The target is an S24 family peptidase from Deinococcus, possibly a single domain of it: MADLEKATGVDLGVVKAWTLAGSSPQTLAPVPNIHRVPVIGLASAGAPVADEQDERIIGWEYPAADEYRPHMLCLQVDGESMDNGEADGLRDGDRLYVDTRDLTLQEGKVYVVHVHGNGIVVKRARQLGNDWWLFSDNANFSPTRPDEATIIGRVYFHQPRGKRL

The starting binder is a helical miniprotein of 82 residues: DELADLRRRFNALMHYAAGQGARREIDPEFLPKVVDMKRELDAAPPEFDRMRRMIDELIATIARRARDNPELRAEFERLLAQ

Predicted starting complex, target first:
Amino acid sequence: MADLEKATGVDLGVVKAWTLAGSSPQTLAPVPNIHRVPVIGLASAGAPVADEQDERIIGWEYPAADEYRPHMLCLQVDGESMDNGEADGLRDGDRLYVDTRDLTLQEGKVYVVHVHGNGIVVKRARQLGNDWWLFSDNANFSPTRPDEATIIGRVYFHQPRGKRL
Amino acid sequence: DELADLRRRFNALMHYAAGQGARREIDPEFLPKVVDMKRELDAAPPEFDRMRRMIDELIATIARRARDNPELRAEFERLLAQ
């Protein structure tokens, strides 16, 4: 390393940065963190994915560094319960990033919950007075009391499906 | 279908109540009525006359609070438009 700097007059730190940008060199430079997260259907969110051979896996997500969380799930939306008819609705086939360590209800935040006896759904938390309720953004679906459900985690990122043209 | 319509109206009232800072303006009688109405909607067989009266009571409870607040009244009137 010192000999190359002397021979070229170039800072080897700069050379290493260029090498990392274009190749898989045998240098000691850091490898970018790329997190590969399995995607499962919403109904399957009750159990963690054990390995890459899990039959529930329907695809993979590659969260950006600021979208990744260590205890996240990636779930695919099924159905219309959170489709509010607007562009920001959670639509069938969309993907959700869920933080399974974030279990405290917060006003207006979105959660994946297991409604006892009814399965796993997505709900928005709202307060009425001092009481929490779990709402579907689609008004055709009824709200749920928190004592009828178990919180799986908070939805903190929404990846809409791309539109085919 | 009358049950689907009553459920839709209940859900719309719940969304209004939750989404509008109005939860601080909500008559204390509204909250127990909501719980009772949810129980009726989940019960079998449906008691439609009773559910219609319960919806009317929920609307009246909200309307009393909205009467003295022009912004709440405008939002409430949009809710009732369908």

The site combines target strand residues R126, L128, W133 and F135 with a loop running from S136 to P143, flanked by the acidic E107 and E148. The binder meets it with helices 1 and 3, plus R23 from helix 2. Residues numbered above 100 always belong to the target. All structures and binding effects here are computed, and none is measured. Each variant is built on and compared with the baseline, the best design so far.

Problem: What follows from changing A to G at position 18, in binder helix 1?

Solution: The substitution is predicted to be very damaging. A18 rests against target R126 and F135, whereas the glycine variant cannot be reliably placed on the target. Losing the methyl group probably removes a close fit and makes the helix more flexible.

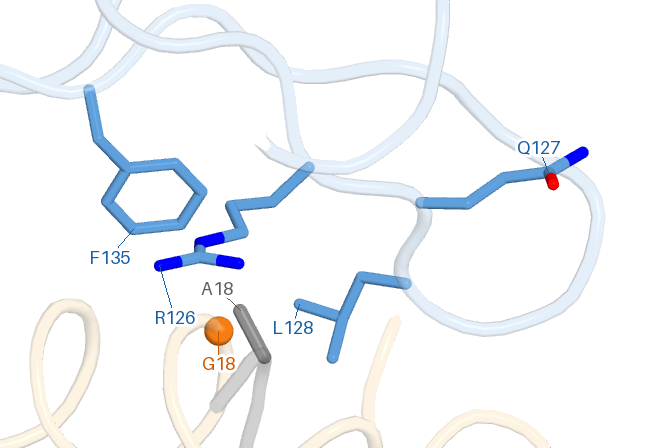
A to G at position 18 near target R126 and F135, with the old side chain gray, the new one orange and target residues blue. These views use one predicted model apiece and draw its polar contacts as dashes; the discussion ignores those that don't recur across predictions.

Problem: How does V to L at position 34, in helix 3, compare?

Solution: The modelled interaction gets stronger, and L34 enters the baseline. Both side chains touch target W133. Elsewhere, binder R23 gains a hydrogen bond to the Q127 backbone and V35 reaches D131 and R145, while N11, M14 and H15 lose contacts with A139, L128 and D137, respectively. The gain may reflect a small reseating of the binder more than leucine's own contact.

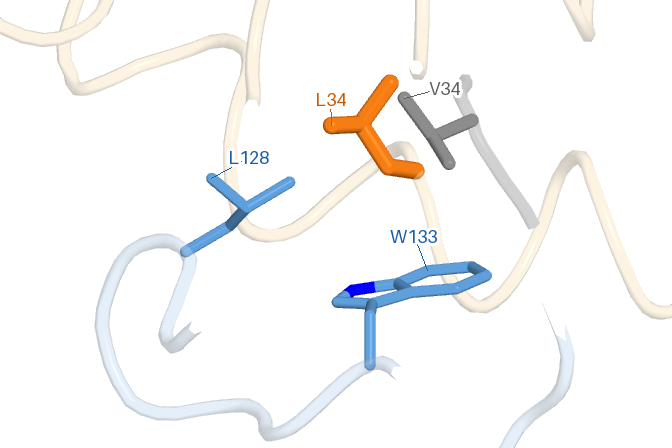
V to L at position 34, with target L128 and W133.

Problem: Helix 1 receives A to L at position 17. What happens?

Solution: The change is predicted to be harmless, with no clear benefit, so A17 stays. Alanine only grazes target L128, and leucine leans on it more fully. This extra hydrophobic contact apparently adds little.

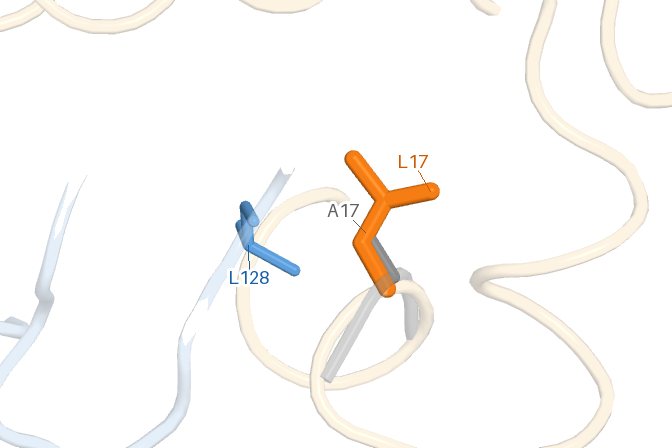
A to L at position 17, with target L128.

Problem: What is the effect of M to L at position 14 together with H to Y at position 15, both in helix 1?

Solution: The variant outperforms the baseline in silico, and both substitutions are carried forward. L14 keeps methionine's contacts with target W133, F135 and P143. Y15 retains histidine's contacts with F135 and A139 and its hydrogen bonds to the S136 and F141 backbone, adding contact with P143 and a bond to the N138 backbone. Binder N11, A17 and L31 also gain contacts, while R23 leaves L128. Tyrosine's larger ring and hydroxyl plausibly suit this loop, but neither substitution can be credited alone.

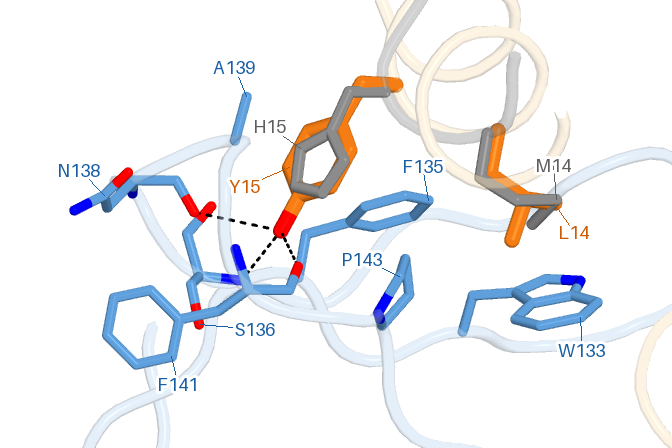
M to L at position 14 and H to Y at position 15, with target W133, F135, S136, N138, F141 and P143.

Problem: Consider A to P at position 18, in helix 1, with Q to E at position 82, the binder's last residue. How do they fare?

Solution: This variant ranks far lower. A18 lies against target R126 and F135 and Q82 brushes A139 and N140, but the variant has no dependable binding arrangement. Proline lacks the backbone NH that a helix needs, making it the likelier culprit, although the two effects are not separated.

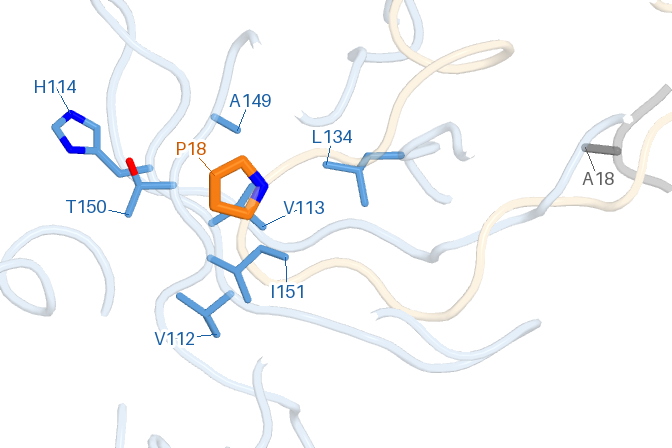
A to P at position 18, laid onto the earlier design's pose, with target residues including V112, H114, L134 and I151.

Problem: What does Y to L at position 15, in helix 1, do?

Solution: It is predicted to be very harmful. Y15 both nestles against target F135, A139 and P143 and hydrogen-bonds to the loop backbone. With leucine, the binder's placement becomes uncertain. A hydrophobic side chain with no ring or polar group seems insufficient here.

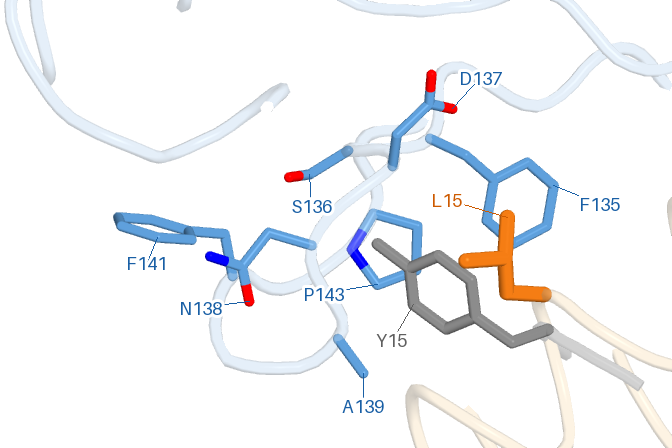
Y to L at position 15, with target F135, S136, N138, A139, F141 and P143.

Problem: A variant combines L to Q at position 14, in helix 1, with V to F at position 35, in helix 3. Where does it rank?

Solution: It falls far below the baseline. L14 covers target W133, F135 and P143, and V35 sits against D131, W133 and R145; after the changes, no convincing complex emerges. Glutamine may be too polar for its hydrophobic surroundings, phenylalanine may be too bulky, or both.

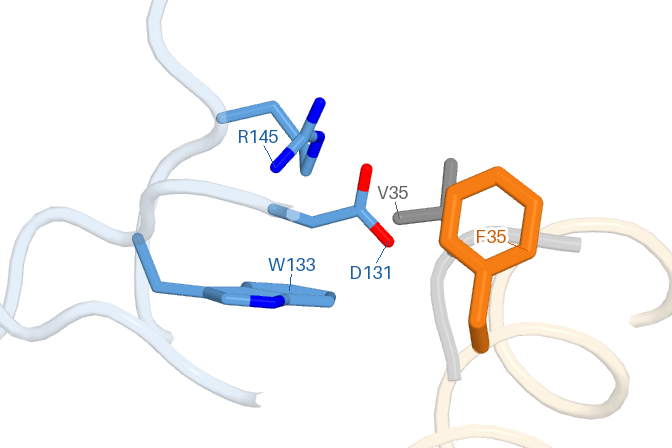
V to F at position 35, laid onto the earlier design's pose, with target D131, W133 and R145.

Problem: How does the binder respond to Y to K at position 15?

Solution: The modelled interaction gets much weaker. Tyrosine's contacts with target F135 and the adjoining loop give way to an unreliable placement. Lysine can donate hydrogen bonds, but its flexible, charged chain is probably a poor replacement for a flat ring.

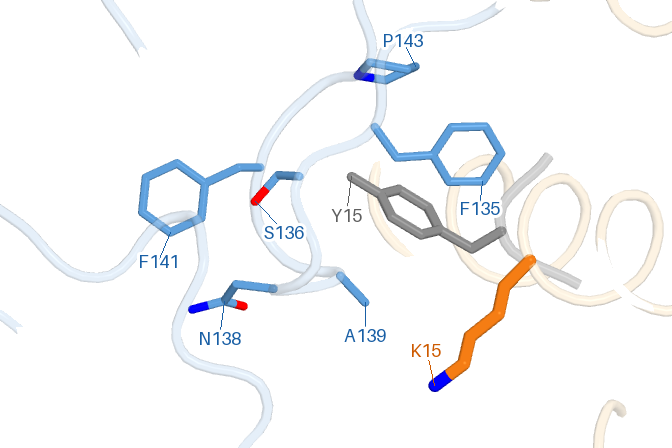
Y to K at position 15, with target F135, S136, N138, A139, F141 and P143.

Problem: What about Y to Q at position 15, paired with Q to K at terminal position 82?

Solution: The pair underperforms badly in silico. Q15 keeps only the hydrogen bond to the target S136 backbone, and K82 loses the faint touch on A139 and N140. Binder R23 also loses its bond to Q127, and L31 leaves G129. The substitutions are not isolated, but the leucine and lysine results point toward the missing ring at position 15.

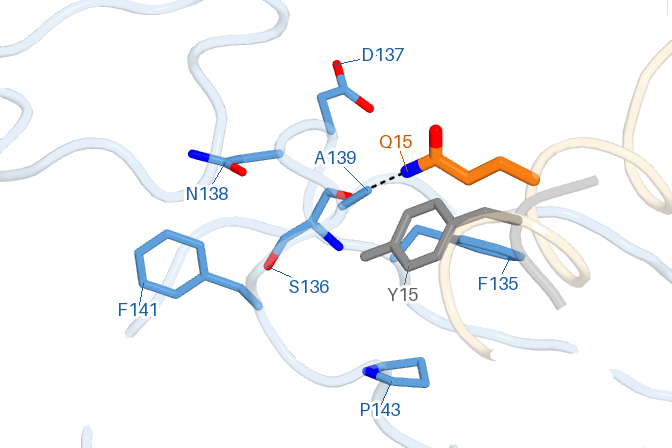
Y to Q at position 15, with target F135, S136, N138, A139, F141 and P143.

Problem: What comes of L to V at position 14, in helix 1?

Solution: Valine is predicted to be tolerated, ranking about level, and L14 is kept. It touches the same target residues, W133, F135 and P143, although binder L31 loses contact with G129. Since methionine, leucine and valine all reach this patch, hydrophobic character appears to matter more than exact shape.

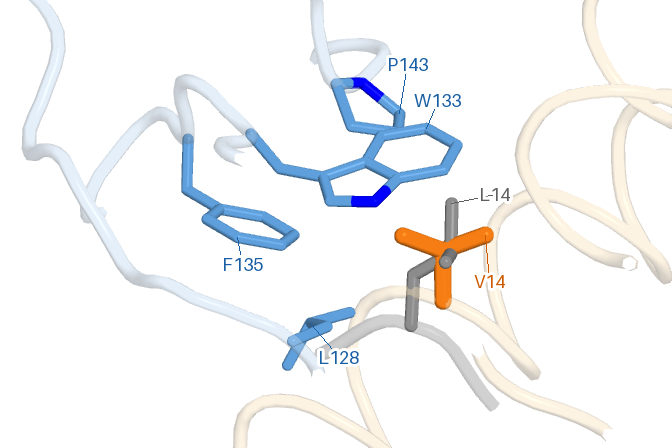
L to V at position 14, with target L128, W133, F135 and P143.

Problem: Take R to D at position 23, in helix 2, and E to R at position 71, in helix 5. What is the outcome?

Solution: Together they are predicted to be severely damaging. R23 forms a salt bridge with target E107 and a hydrogen bond to the Q127 backbone, despite lying near the positive R126; E71 has no lasting target contact. The variant has no well-defined position on the target. A short, negative aspartate facing E107 is the more plausible cause, though position 71 may contribute.

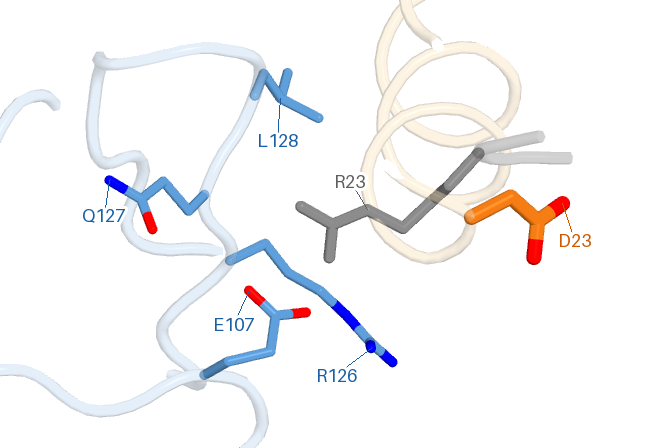
R to D at position 23, with target E107, R126, Q127 and L128.

Problem: How does R to E at position 64, in helix 4, affect the design?

Solution: The substitution is predicted to be advantageous, and E64 joins the baseline. Neither side chain makes a steady contact with the target, so contacts do not explain the gain. An effect on the binder's own charge balance or fold is possible.

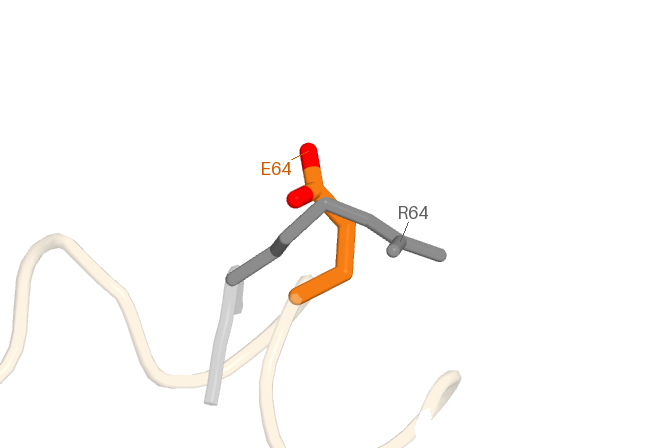
R to E at position 64, with no target residue close enough to be drawn.

Problem: What results from P to R at position 32, in helix 3, plus R to A at position 73, in helix 5?

Solution: The ranking is essentially unchanged, and neither substitution is kept. Neither position engages the target before or after. Binder K38 loses its salt bridge with target E148, suggesting that this pairing is not essential.

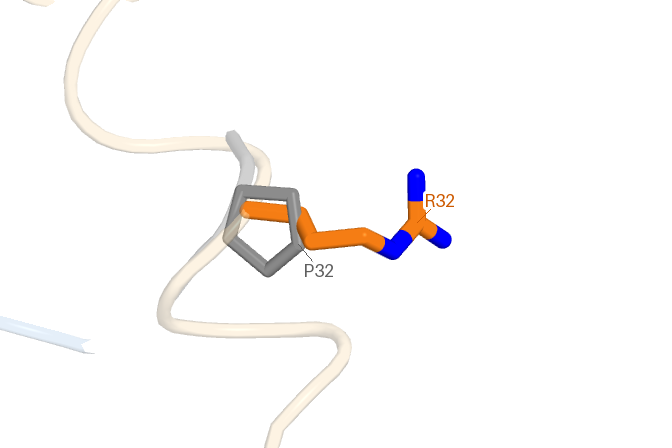
P to R at position 32, with no target residue close enough to be drawn.

Problem: At the binder's end, what does Q to N at position 82 do?

Solution: It is predicted to be neutral, so Q82 remains. Both amides merely skim target A139 and N140. Binder Y15 gains contact with F141, while R23 loses its hydrogen bond to Q127. The terminus seems to contribute little.

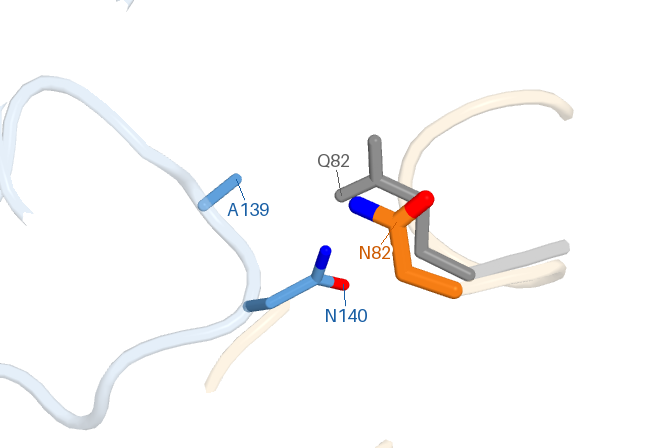
Q to N at position 82, with target A139 and N140.

Problem: How does D to F at position 42, in helix 3, turn out?

Solution: The variant ranks much lower. D42 lies near target E148, so removing its negative charge might seem attractive, yet phenylalanine leaves the model without a trustworthy complex. A bulky hydrophobic ring may be ill suited to this charged edge, but the contacts do not settle the cause.

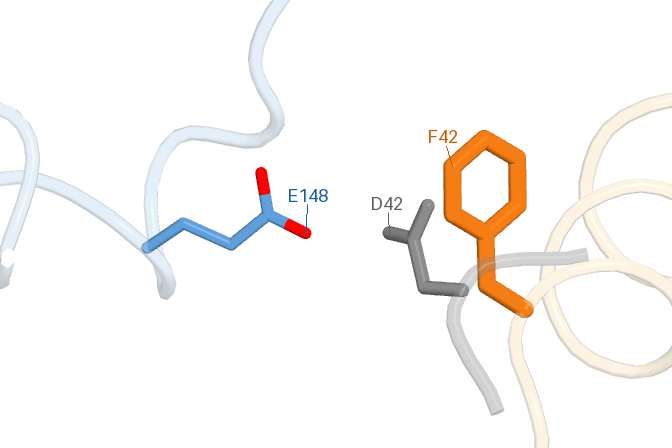
D to F at position 42, laid onto the earlier design's pose, with target E148.

Problem: What follows from L to A at position 34, in helix 3?

Solution: The modelled interaction holds about steady, and L34 stays. In this baseline, leucine only lightly touches target L128 and W133, and alanine still sits against W133. Binder K38 gains contact with R145 as L31 loses G129. Bulk at position 34 therefore seems unnecessary, which argues against size alone explaining leucine's earlier gain.

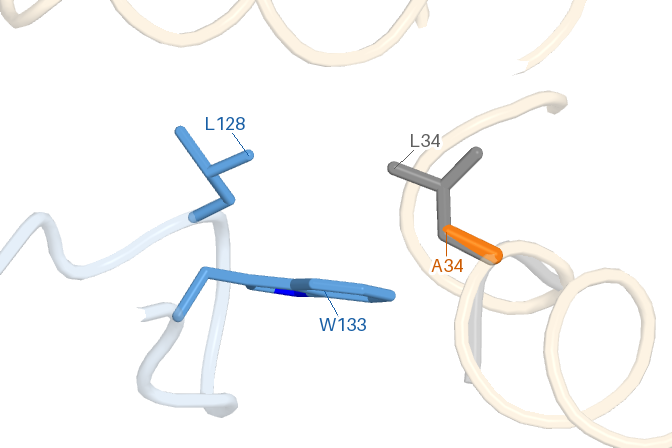
L to A at position 34, with target L128 and W133.

Problem: A variant carries M to L at position 37, in helix 3, and E to R at position 47, in a loop. How does it compare?

Solution: The combination is predicted to be highly harmful. Neither original residue has a persistent target contact, yet the variant cannot be docked with any certainty. Contacts offer no explanation, and either substitution might disturb the binder's own structure.

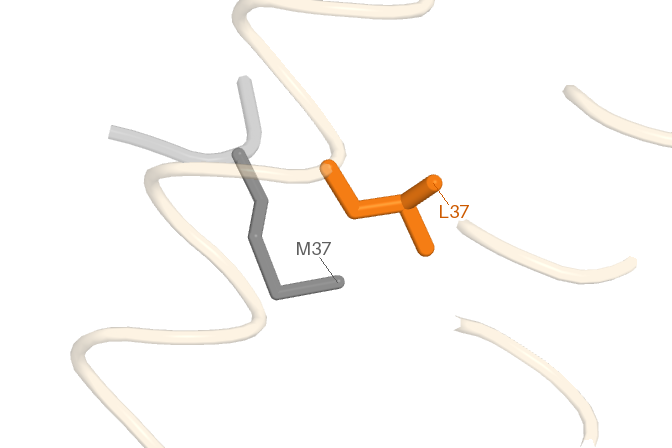
M to L at position 37, with no target residue close enough to be drawn.

Problem: What is the effect of Q to V at position 20, in helix 2?

Solution: It makes no clear difference in silico and is not adopted. Neither side chain holds a contact with the target. The salt bridge between binder K38 and target E148 again disappears without an evident cost.

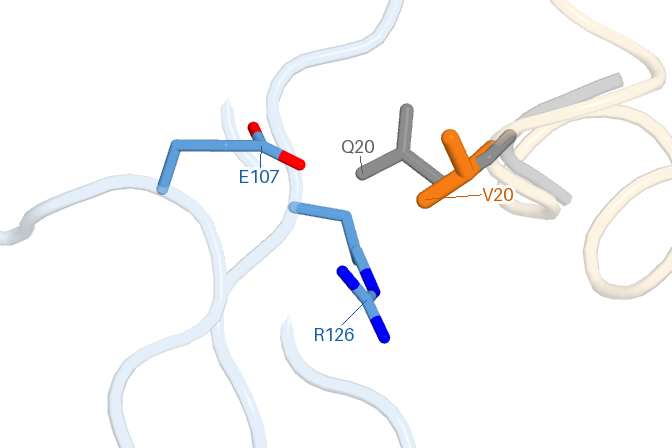
Q to V at position 20, with target E107 and R126.

The best design carries M to L at position 14, H to Y at position 15, V to L at position 34 and R to E at position 64. It ranks far higher than the start, with a confidently predicted interface.

Its sequence is: DELADLRRRFNALLYYAAGQGARREIDPEFLPKLVDMKRELDAAPPEFDRMRRMIDELIATIAERARDNPELRAEFERLLAQ

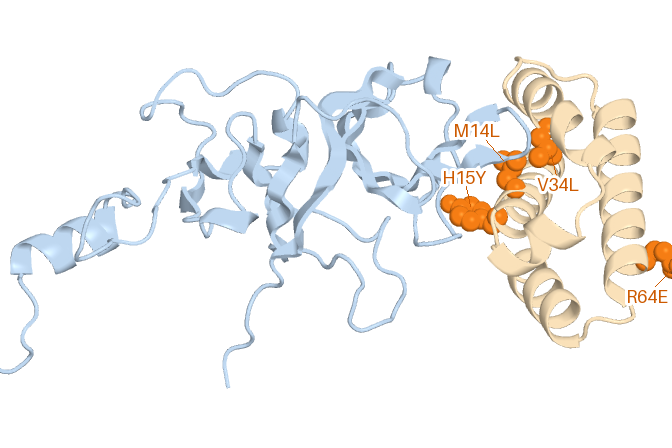
The final complex, with the target pale blue, the binder pale orange and side chains that differ from the start as orange spheres.

The predictions favor a binder centered on helix 1. Position 14 suits a hydrophobic side chain against target W133, F135 and P143. Position 15 suits a ring that can also hydrogen-bond to the loop backbone, with tyrosine in the best design; variants with leucine, lysine or glutamine there rank far lower. Position 18 suits alanine against R126 and F135, while glycine and probably proline are best avoided.

Around this center, the favored design keeps binder N11 hydrogen-bonded to target S142, R23 paired with E107, and L31, V35 and K38 along the surface formed by L128 and W133. Positions 17 and 34 accept either alanine or leucine. The models disfavor phenylalanine at position 42 and, less certainly because the substitutions come in pairs, glutamine at 14, aspartate at 23 and phenylalanine at 35. They also favor glutamate over arginine at position 64, a reminder that residues away from the interface can affect predicted binding.